An exposed hydrophobic patch surrounded by charged side chains asks two things of a binder: cover the greasy surface, and accommodate the charges without stripping them of water for nothing in return. That is the problem posed by this site on a putative restriction endonuclease domain-containing protein from unclassified Chloroflexota. Every structure described here, and every gain, loss or tie, is computed rather than measured.

The target sequence: MALPVRNFDFKRTYTPAEFEALPEFEELYELVNGKLVKKPMPGDEHGRIARRISNELFMLDPQEQLGTLWLSTTFDVGTGWMPIPDLGFVRAERVPAKSRKSIKAVPDLVVEIHSPTDLRSKPERDAAAQKIAEWQKVGVSLIWAINPQKREIEVYHPGQAKPVRVLHPQDELDGEKVIPGFKLKVSQLFT

The starting design, a 65-residue minibinder: SDEEDDIIFALYMLYLQVKQRLDRAEADGDEDSEESRKKRRELRQILEKLREILLKLMKERKASQ

The two are predicted to dock like this:
Amino acid sequence: MALPVRNFDFKRTYTPAEFEALPEFEELYELVNGKLVKKPMPGDEHGRIARRISNELFMLDPQEQLGTLWLSTTFDVGTGWMPIPDLGFVRAERVPAKSRKSIKAVPDLVVEIHSPTDLRSKPERDAAAQKIAEWQKVGVSLIWAINPQKREIEVYHPGQAKPVRVLHPQDELDGEKVIPGFKLKVSQLFT
Amino acid sequence: SDEEDDIIFALYMLYLQVKQRLDRAEADGDEDSEESRKKRRELRQILEKLREILLKLMKERKASQ
Repeated sequence: MALPVRNFDFKRTYTPAEFEALPEFEELYELVNGKLVKKPMPGDEHGRIARRISNELFMLDPQEQLGTLWLSTTFDVGTGWMPIPDLGFVRAERVPAKSRKSIKAVPDLVVEIHSPTDLRSKPERDAAAQKIAEWQKVGVSLIWAINPQKREIEVYHPGQAKPVRVLHPQDELDGEKVIPGFKLKVSQLFT
Repeated sequence: SDEEDDIIFALYMLYLQVKQRLDRAEADGDEDSEESRKKRRELRQILEKLREILLKLMKERKASQ
């Protein structure tokens, strides 16, 4: 039995409404300046890191009283940009009405887990830095940019282009006021 | 053990799938039929059971570290 052929027009511009009306993709796509941009599927190491963060939050907040965490899910941040963070967390008082496709909120925490290719060359490093800047521009309160190869985590706060901290394996990842009580030894993410 | 971590992961993925089905059913909830309400009740019950199992397994795994 042959799989159906998908005819997506990657040359046209889409509104967020048109994007959400598209048939479900097997691959992940973001909407950036009206254009479909493919988000590569995460590798095994990315998945393990995301799961460890998710498990620790689940143990802290099993009833989602602090907020809701989404993995590799599209957000509609209200600007025409439809990004997919590796993890996105929204505090309970800001969780939007249920939607079939996108989360209509700016996340309070964004986690971006870099693949080996994301930081290999200057254009790739610039694109990664640009995505962090775009998250800050739309109002994300806390950003964790995780580099598995270096075993480092850059922590960003609003209005500061440089990370406020760079965490190493001996340090502790902290949810701050976004996820009160969340703490996780950095070394545990990379084991 | 790696086996324990694999089991926890599989159950967590199932939990997320059930939660997604419930979220979709609630997004469609303008339809107020008995069948619709029964589906949402069943998904909530499954979700609660999965939450209980996951929390127990995760806590036991952490304690065995």

The binder's second helix lies over target Phe58, Met59 and Pro62, while its first helix and the following loop reach target Glu64, Lys98 and Arg100. Each mutant is made from the best binder so far, called the reference, and compared with it.

The first mutant changes Phe9 to Ala and Met58 to Ile. Phe9, in the first helix, rests against target Arg51, and Met58, in the second, spans target Asn55, Phe58 and Met59. Predicted affinity is much lower. Ala9 still touches its partner, but Ile58 misses target Phe58, and binder Lys62 slips off target Met59. A short, branched isoleucine may cover the patch less well than flexible methionine, though neither mutation is tested alone.

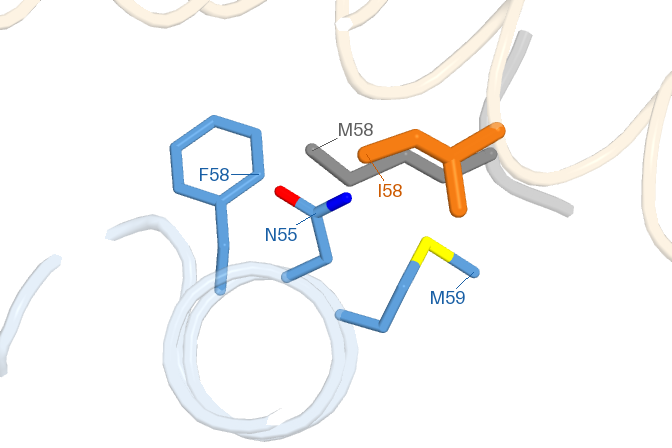
Met58 to Ile beside target Asn55, Phe58 and Met59, with the old side chain gray, the new one orange and target residues blue. Throughout, dashed lines are the polar contacts of just the one model drawn; the description keeps to bonds found in a majority of the models.

Lys19 to Leu, Asp23 to Phe and Lys62 to Leu replace residues on both helices that form salt bridges with target Glu64, Lys98 and Glu56, respectively. The modelled interface deteriorates sharply, and the binder can no longer be placed reliably. Those charge pairs may fix its orientation in a way hydrophobic side chains cannot.

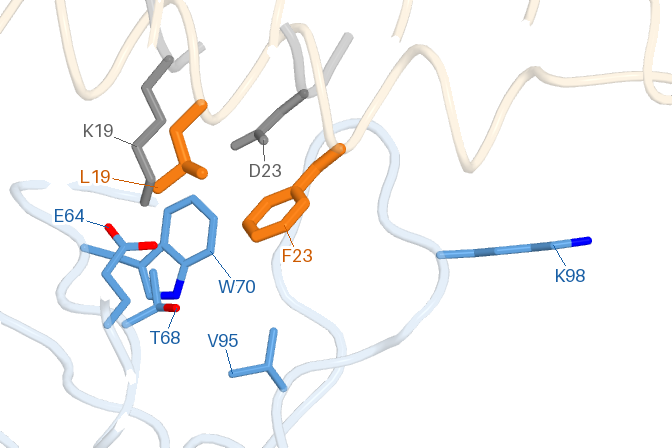
Asp23 to Phe and Lys19 to Leu, with target Glu64, Trp70 and Lys98.

Along the second helix, Leu54 to Met, Leu55 to Tyr and Met58 to Ile reshape the cluster covering target Phe58, Met59 and Pro62. This is a far poorer predicted binder, with no trustworthy bound structure to inspect. The replacements are still largely hydrophobic, which suggests that shape matters here too.

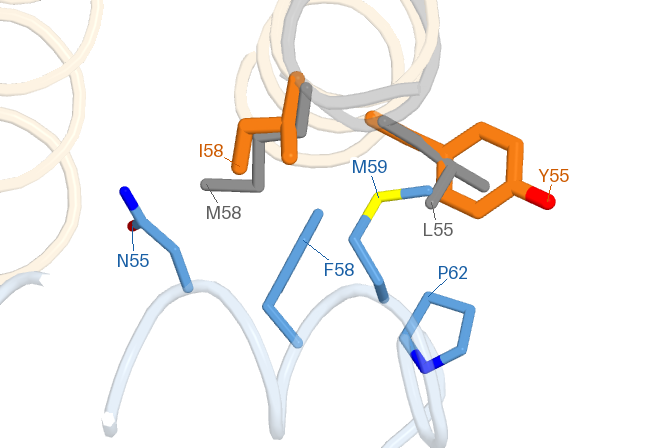
Met58 to Ile and Leu55 to Tyr, with target Asn55, Phe58, Met59 and Pro62.

In the first helix, Tyr12 to Val alters a residue lying against target Ser54, and Lys19 to His alters the partner of target Glu64. The pair is predicted to diminish binding greatly. The binder's position becomes uncertain, perhaps because valine has little reach and histidine is mostly uncharged. The starting design remains the reference.

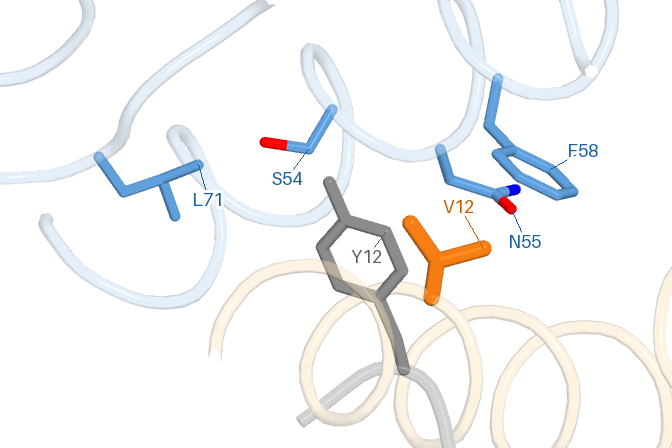
Tyr12 to Val, with target Ser54, Asn55, Phe58 and Leu71.

Next come Asp28 to Glu and Glu52 to Pro. Asp28, in the loop, pairs with target Arg100, while Glu52, in the second helix, has no lasting target contact. Predicted affinity is higher, and this mutant becomes the reference. Glu28 keeps the salt bridge and also lies against the arginine, possibly a more comfortable fit for the longer acid. Pro52 makes no steady contact, and proline usually strains a helix, but its contribution cannot be separated out.

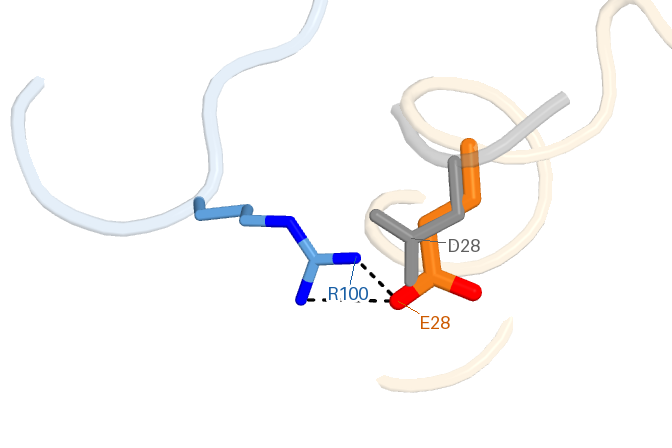
Asp28 to Glu, with target Arg100.

Glu26 to Asp shortens a first-helix residue that only grazes target Lys98, and Leu55 to Ile moves the branch point of one touching target Phe58, Met59 and Pro62. Together they are expected to hurt. Asp26 gains a salt bridge to target Lys98, but Ile55 loses target Met59. An exposed charge pair may be too little compensation for lost hydrophobic packing.

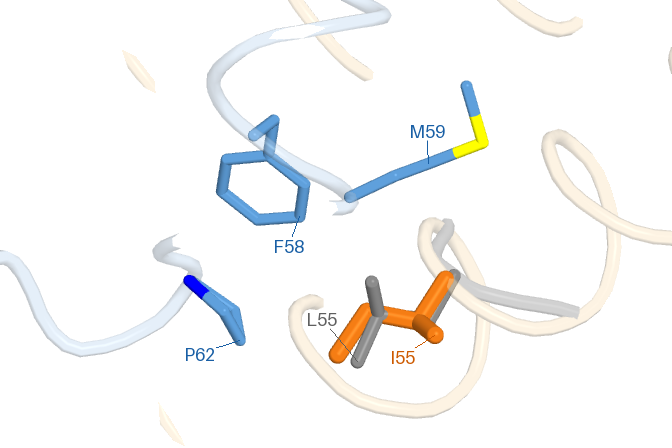
Leu55 to Ile, with target Phe58, Met59 and Pro62.

Another mutant combines Phe9 to Ala, Tyr15 to Trp and Arg24 to His, all in the first helix. The old residues meet target Arg51, Phe58 and Glu24, respectively, the last through a salt bridge. The modelled interface improves, and all three mutations join the reference. Ala9 and Trp15 keep their partners, His24 trades the salt bridge for contact with target Arg100, and binder Ala27 settles against target Ser99. Tryptophan may cover target Phe58 better, and histidine may ease repulsion near target Arg100, but neither is isolated. Ala9's presence here also points toward Ile58 as the first mutant's problem.

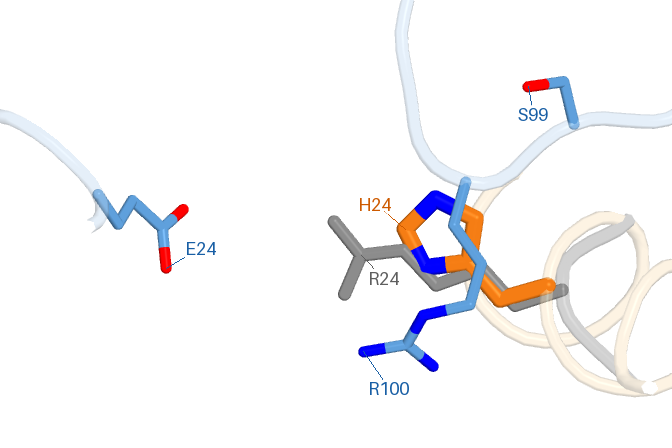
Arg24 to His, with target Glu24, Ser99 and Arg100.

Gln17 to Glu in the first helix, Asp32 to Asn in the loop and Arg37 to Ile in the second helix involve no persistent target contacts. Predicted affinity is essentially unchanged, so the reference stays. The new residues do not engage the target either, which probably explains why the altered charges matter little.

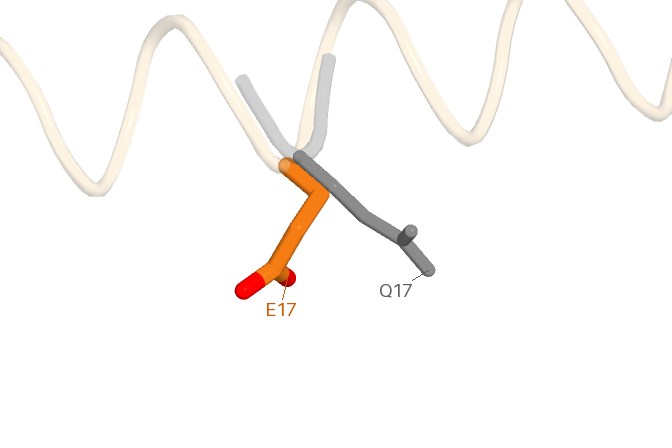
Gln17 to Glu, with no target residue near enough to draw.

Leu54 to Tyr and Lys59 to Arg change second-helix residues resting on target Phe58 and Met59, respectively. The result is a much poorer predicted binder, without a dependable bound arrangement. Tyrosine's rigid ring and hydroxyl may not fit where leucine sits, although this mutant alone cannot clear the arginine.

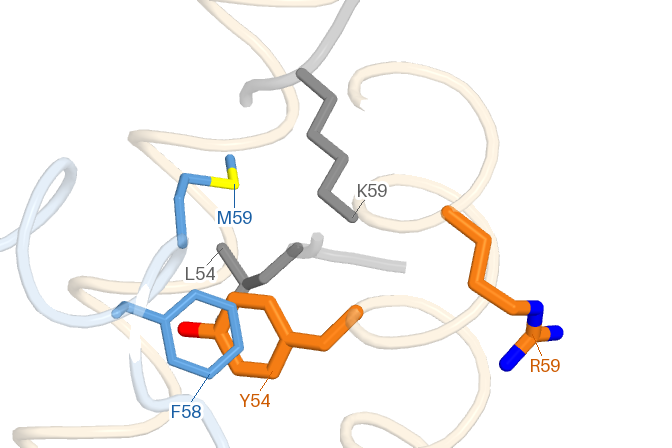
Leu54 to Tyr and Lys59 to Arg, with target Phe58 and Met59.

Glu28 to Asp restores the original partner of target Arg100, alongside Arg51 to Leu. The binder's Arg51, in the second helix, lies across target Phe58, Pro62 and Gln63 and hydrogen-bonds to that proline's backbone. Predicted affinity is lower. Asp28 both touches and pairs with target Arg100, whereas Leu51 retains only target Pro62, with no hydrogen bond. Binder Lys19 also ends up near the like charge of target Lys98. The losses at position 51 seem the likelier cause.

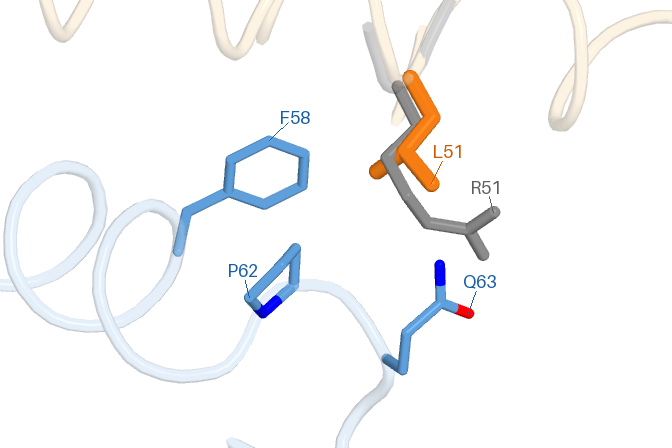
Binder Arg51 to Leu, with target Phe58, Pro62 and Gln63.

Glu4 to Leu is paired with Gln17 to Glu, at first-helix positions without a regular target partner. The modelled interface holds about level, and neither is kept. Both new residues remain unengaged. Elsewhere, binder Glu26 leans on target Lys98, and target Arg52 gains a salt bridge with binder Asp5 but also a like-charged neighbour in binder Arg61, effects that may cancel.

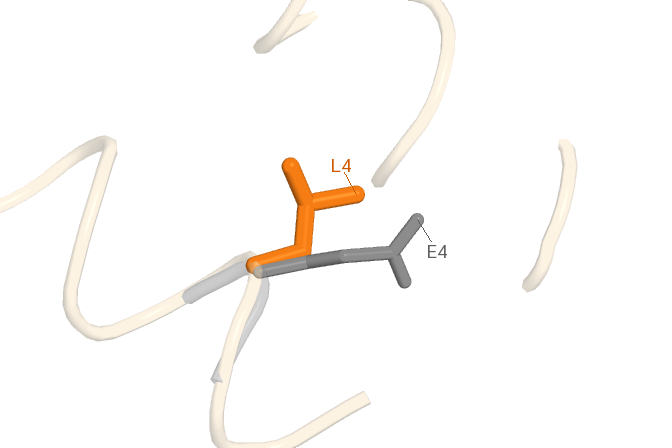
Glu4 to Leu, with no target residue within drawing distance.

Lys19 to Trp, Asp23 to Tyr and Glu26 to Ala replace the first helix's salt bridges to target Glu64 and Lys98, plus a glancing contact with that lysine. They are expected to hurt badly. Yet Trp19 hydrogen-bonds to target Glu64 and touches target Thr68 and Trp70, while Tyr23 meets target Trp70, Ser99 and Ile103 and hydrogen-bonds to the backbone of target Pro96. Ala26 still just brushes the lysine. Broader contact apparently cannot replace the charge pairs, consistent with the earlier mutations at 19 and 23.

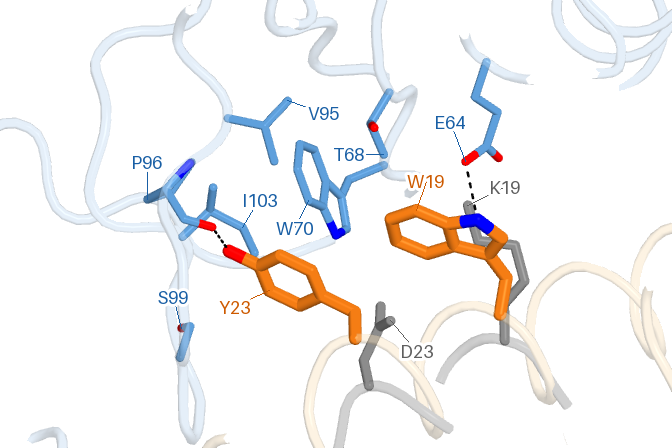
Asp23 to Tyr and Lys19 to Trp, with target Glu64, Thr68, Trp70, Pro96, Ser99 and Ile103.

The next mutant carries Leu16 to Phe, Arg51 to Lys and Lys62 to Tyr. Leu16, in the first helix, touches target Leu71; binder Arg51 holds the backbone of target Pro62; and Lys62 pairs with target Glu56. The modelled interface deteriorates. Phe16 adds target Trp70, and Lys51 keeps its packing but hydrogen-bonds to target Gln63 instead. Tyr62 reaches target Arg52 and hydrogen-bonds to target Asn55, giving up the salt bridge. The original polar interactions may be worth more than their replacements.

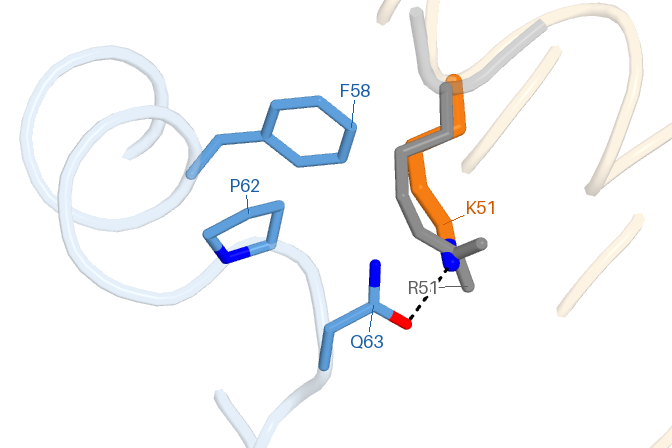
Binder Arg51 to Lys, with target Phe58, Pro62 and Gln63.

Lys39 to Glu and Lys59 to Arg both fall in the second helix, where Lys39 has no stable partner and Lys59 lies on target Met59. Predicted binding is about the same, and the reference stands. Glu39 stays unengaged, while Arg59 keeps the contact and adds a hydrogen bond to the methionine's backbone, to no evident benefit. This tolerance suggests that Tyr54 caused the earlier drop.

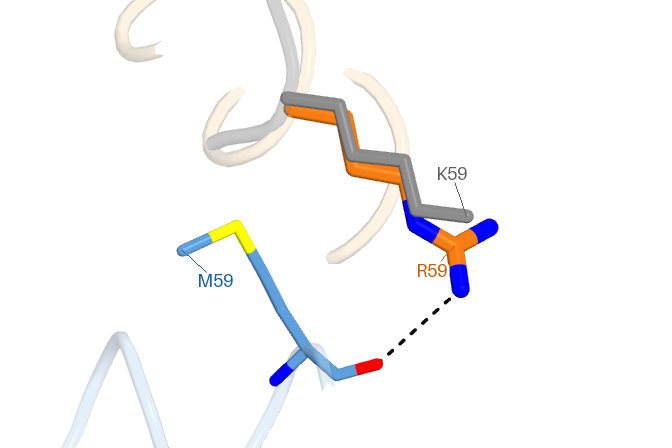
Lys59 to Arg, with target Met59.

Arg51 to Gln and Leu54 to Tyr alter binder residues that share target Phe58, with the arginine also reaching target Pro62 and Gln63. Predicted affinity is far lower, and no convincing complex emerges. Tyr54 is again a suspect, though shorter, neutral glutamine may add to the damage.

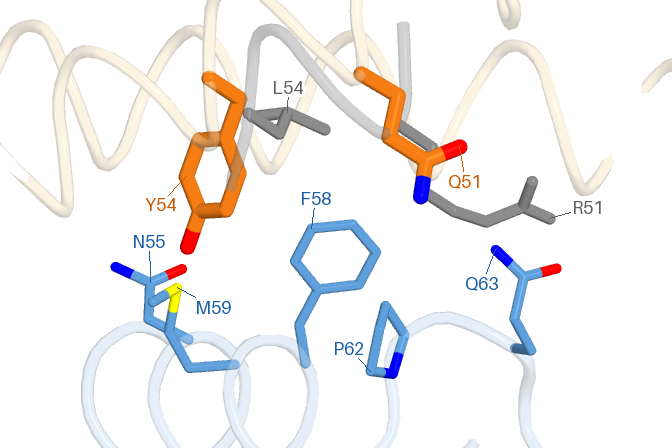
Binder Arg51 to Gln and Leu54 to Tyr, with target Phe58, Met59, Pro62 and Gln63.

The best design overall, a better predicted binder than the start with a confidently modelled interface, carries Phe9 to Ala, Tyr15 to Trp, Arg24 to His, Asp28 to Glu and Glu52 to Pro.

Its sequence: SDEEDDIIAALYMLWLQVKQRLDHAEAEGDEDSEESRKKRRELRQILEKLRPILLKLMKERKASQ

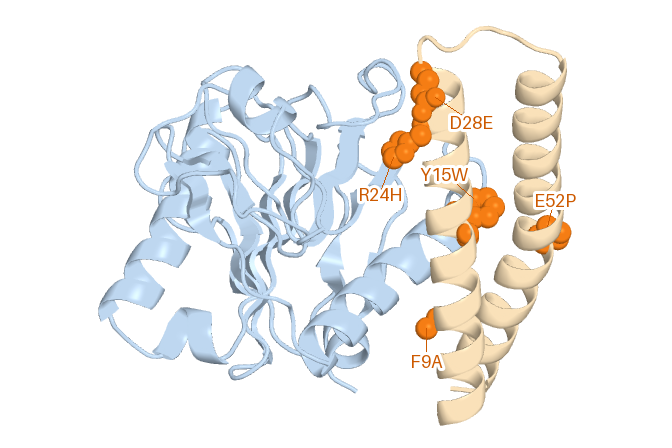
The final complex, with the target pale blue, the binder pale orange and side chains that differ from the start as orange spheres.

For this target, the predictions favor a closely fitted cover over its Phe58, Met59 and Pro62. On the binder, that means leucines at 54 and 55, flexible methionine at 58, aromatic rings at 12 and 15, and arginine at 51 for both packing and a backbone hydrogen bond. Either lysine or arginine serves at 59.

Around the patch, they favor complementary charges: binder Lys19, Asp23, Glu28 and Lys62 opposite target Glu64, Lys98, Arg100 and Glu56, respectively, with a mostly neutral histidine at binder position 24. Because the mutations come in groups, the cautions are inferences: avoid tyrosine at 54, isoleucine at 55 or 58, and shorter residues at 51, and avoid trading the salt bridges at 19, 23 and 62 for hydrophobic or aromatic side chains, even ones that touch more of the target.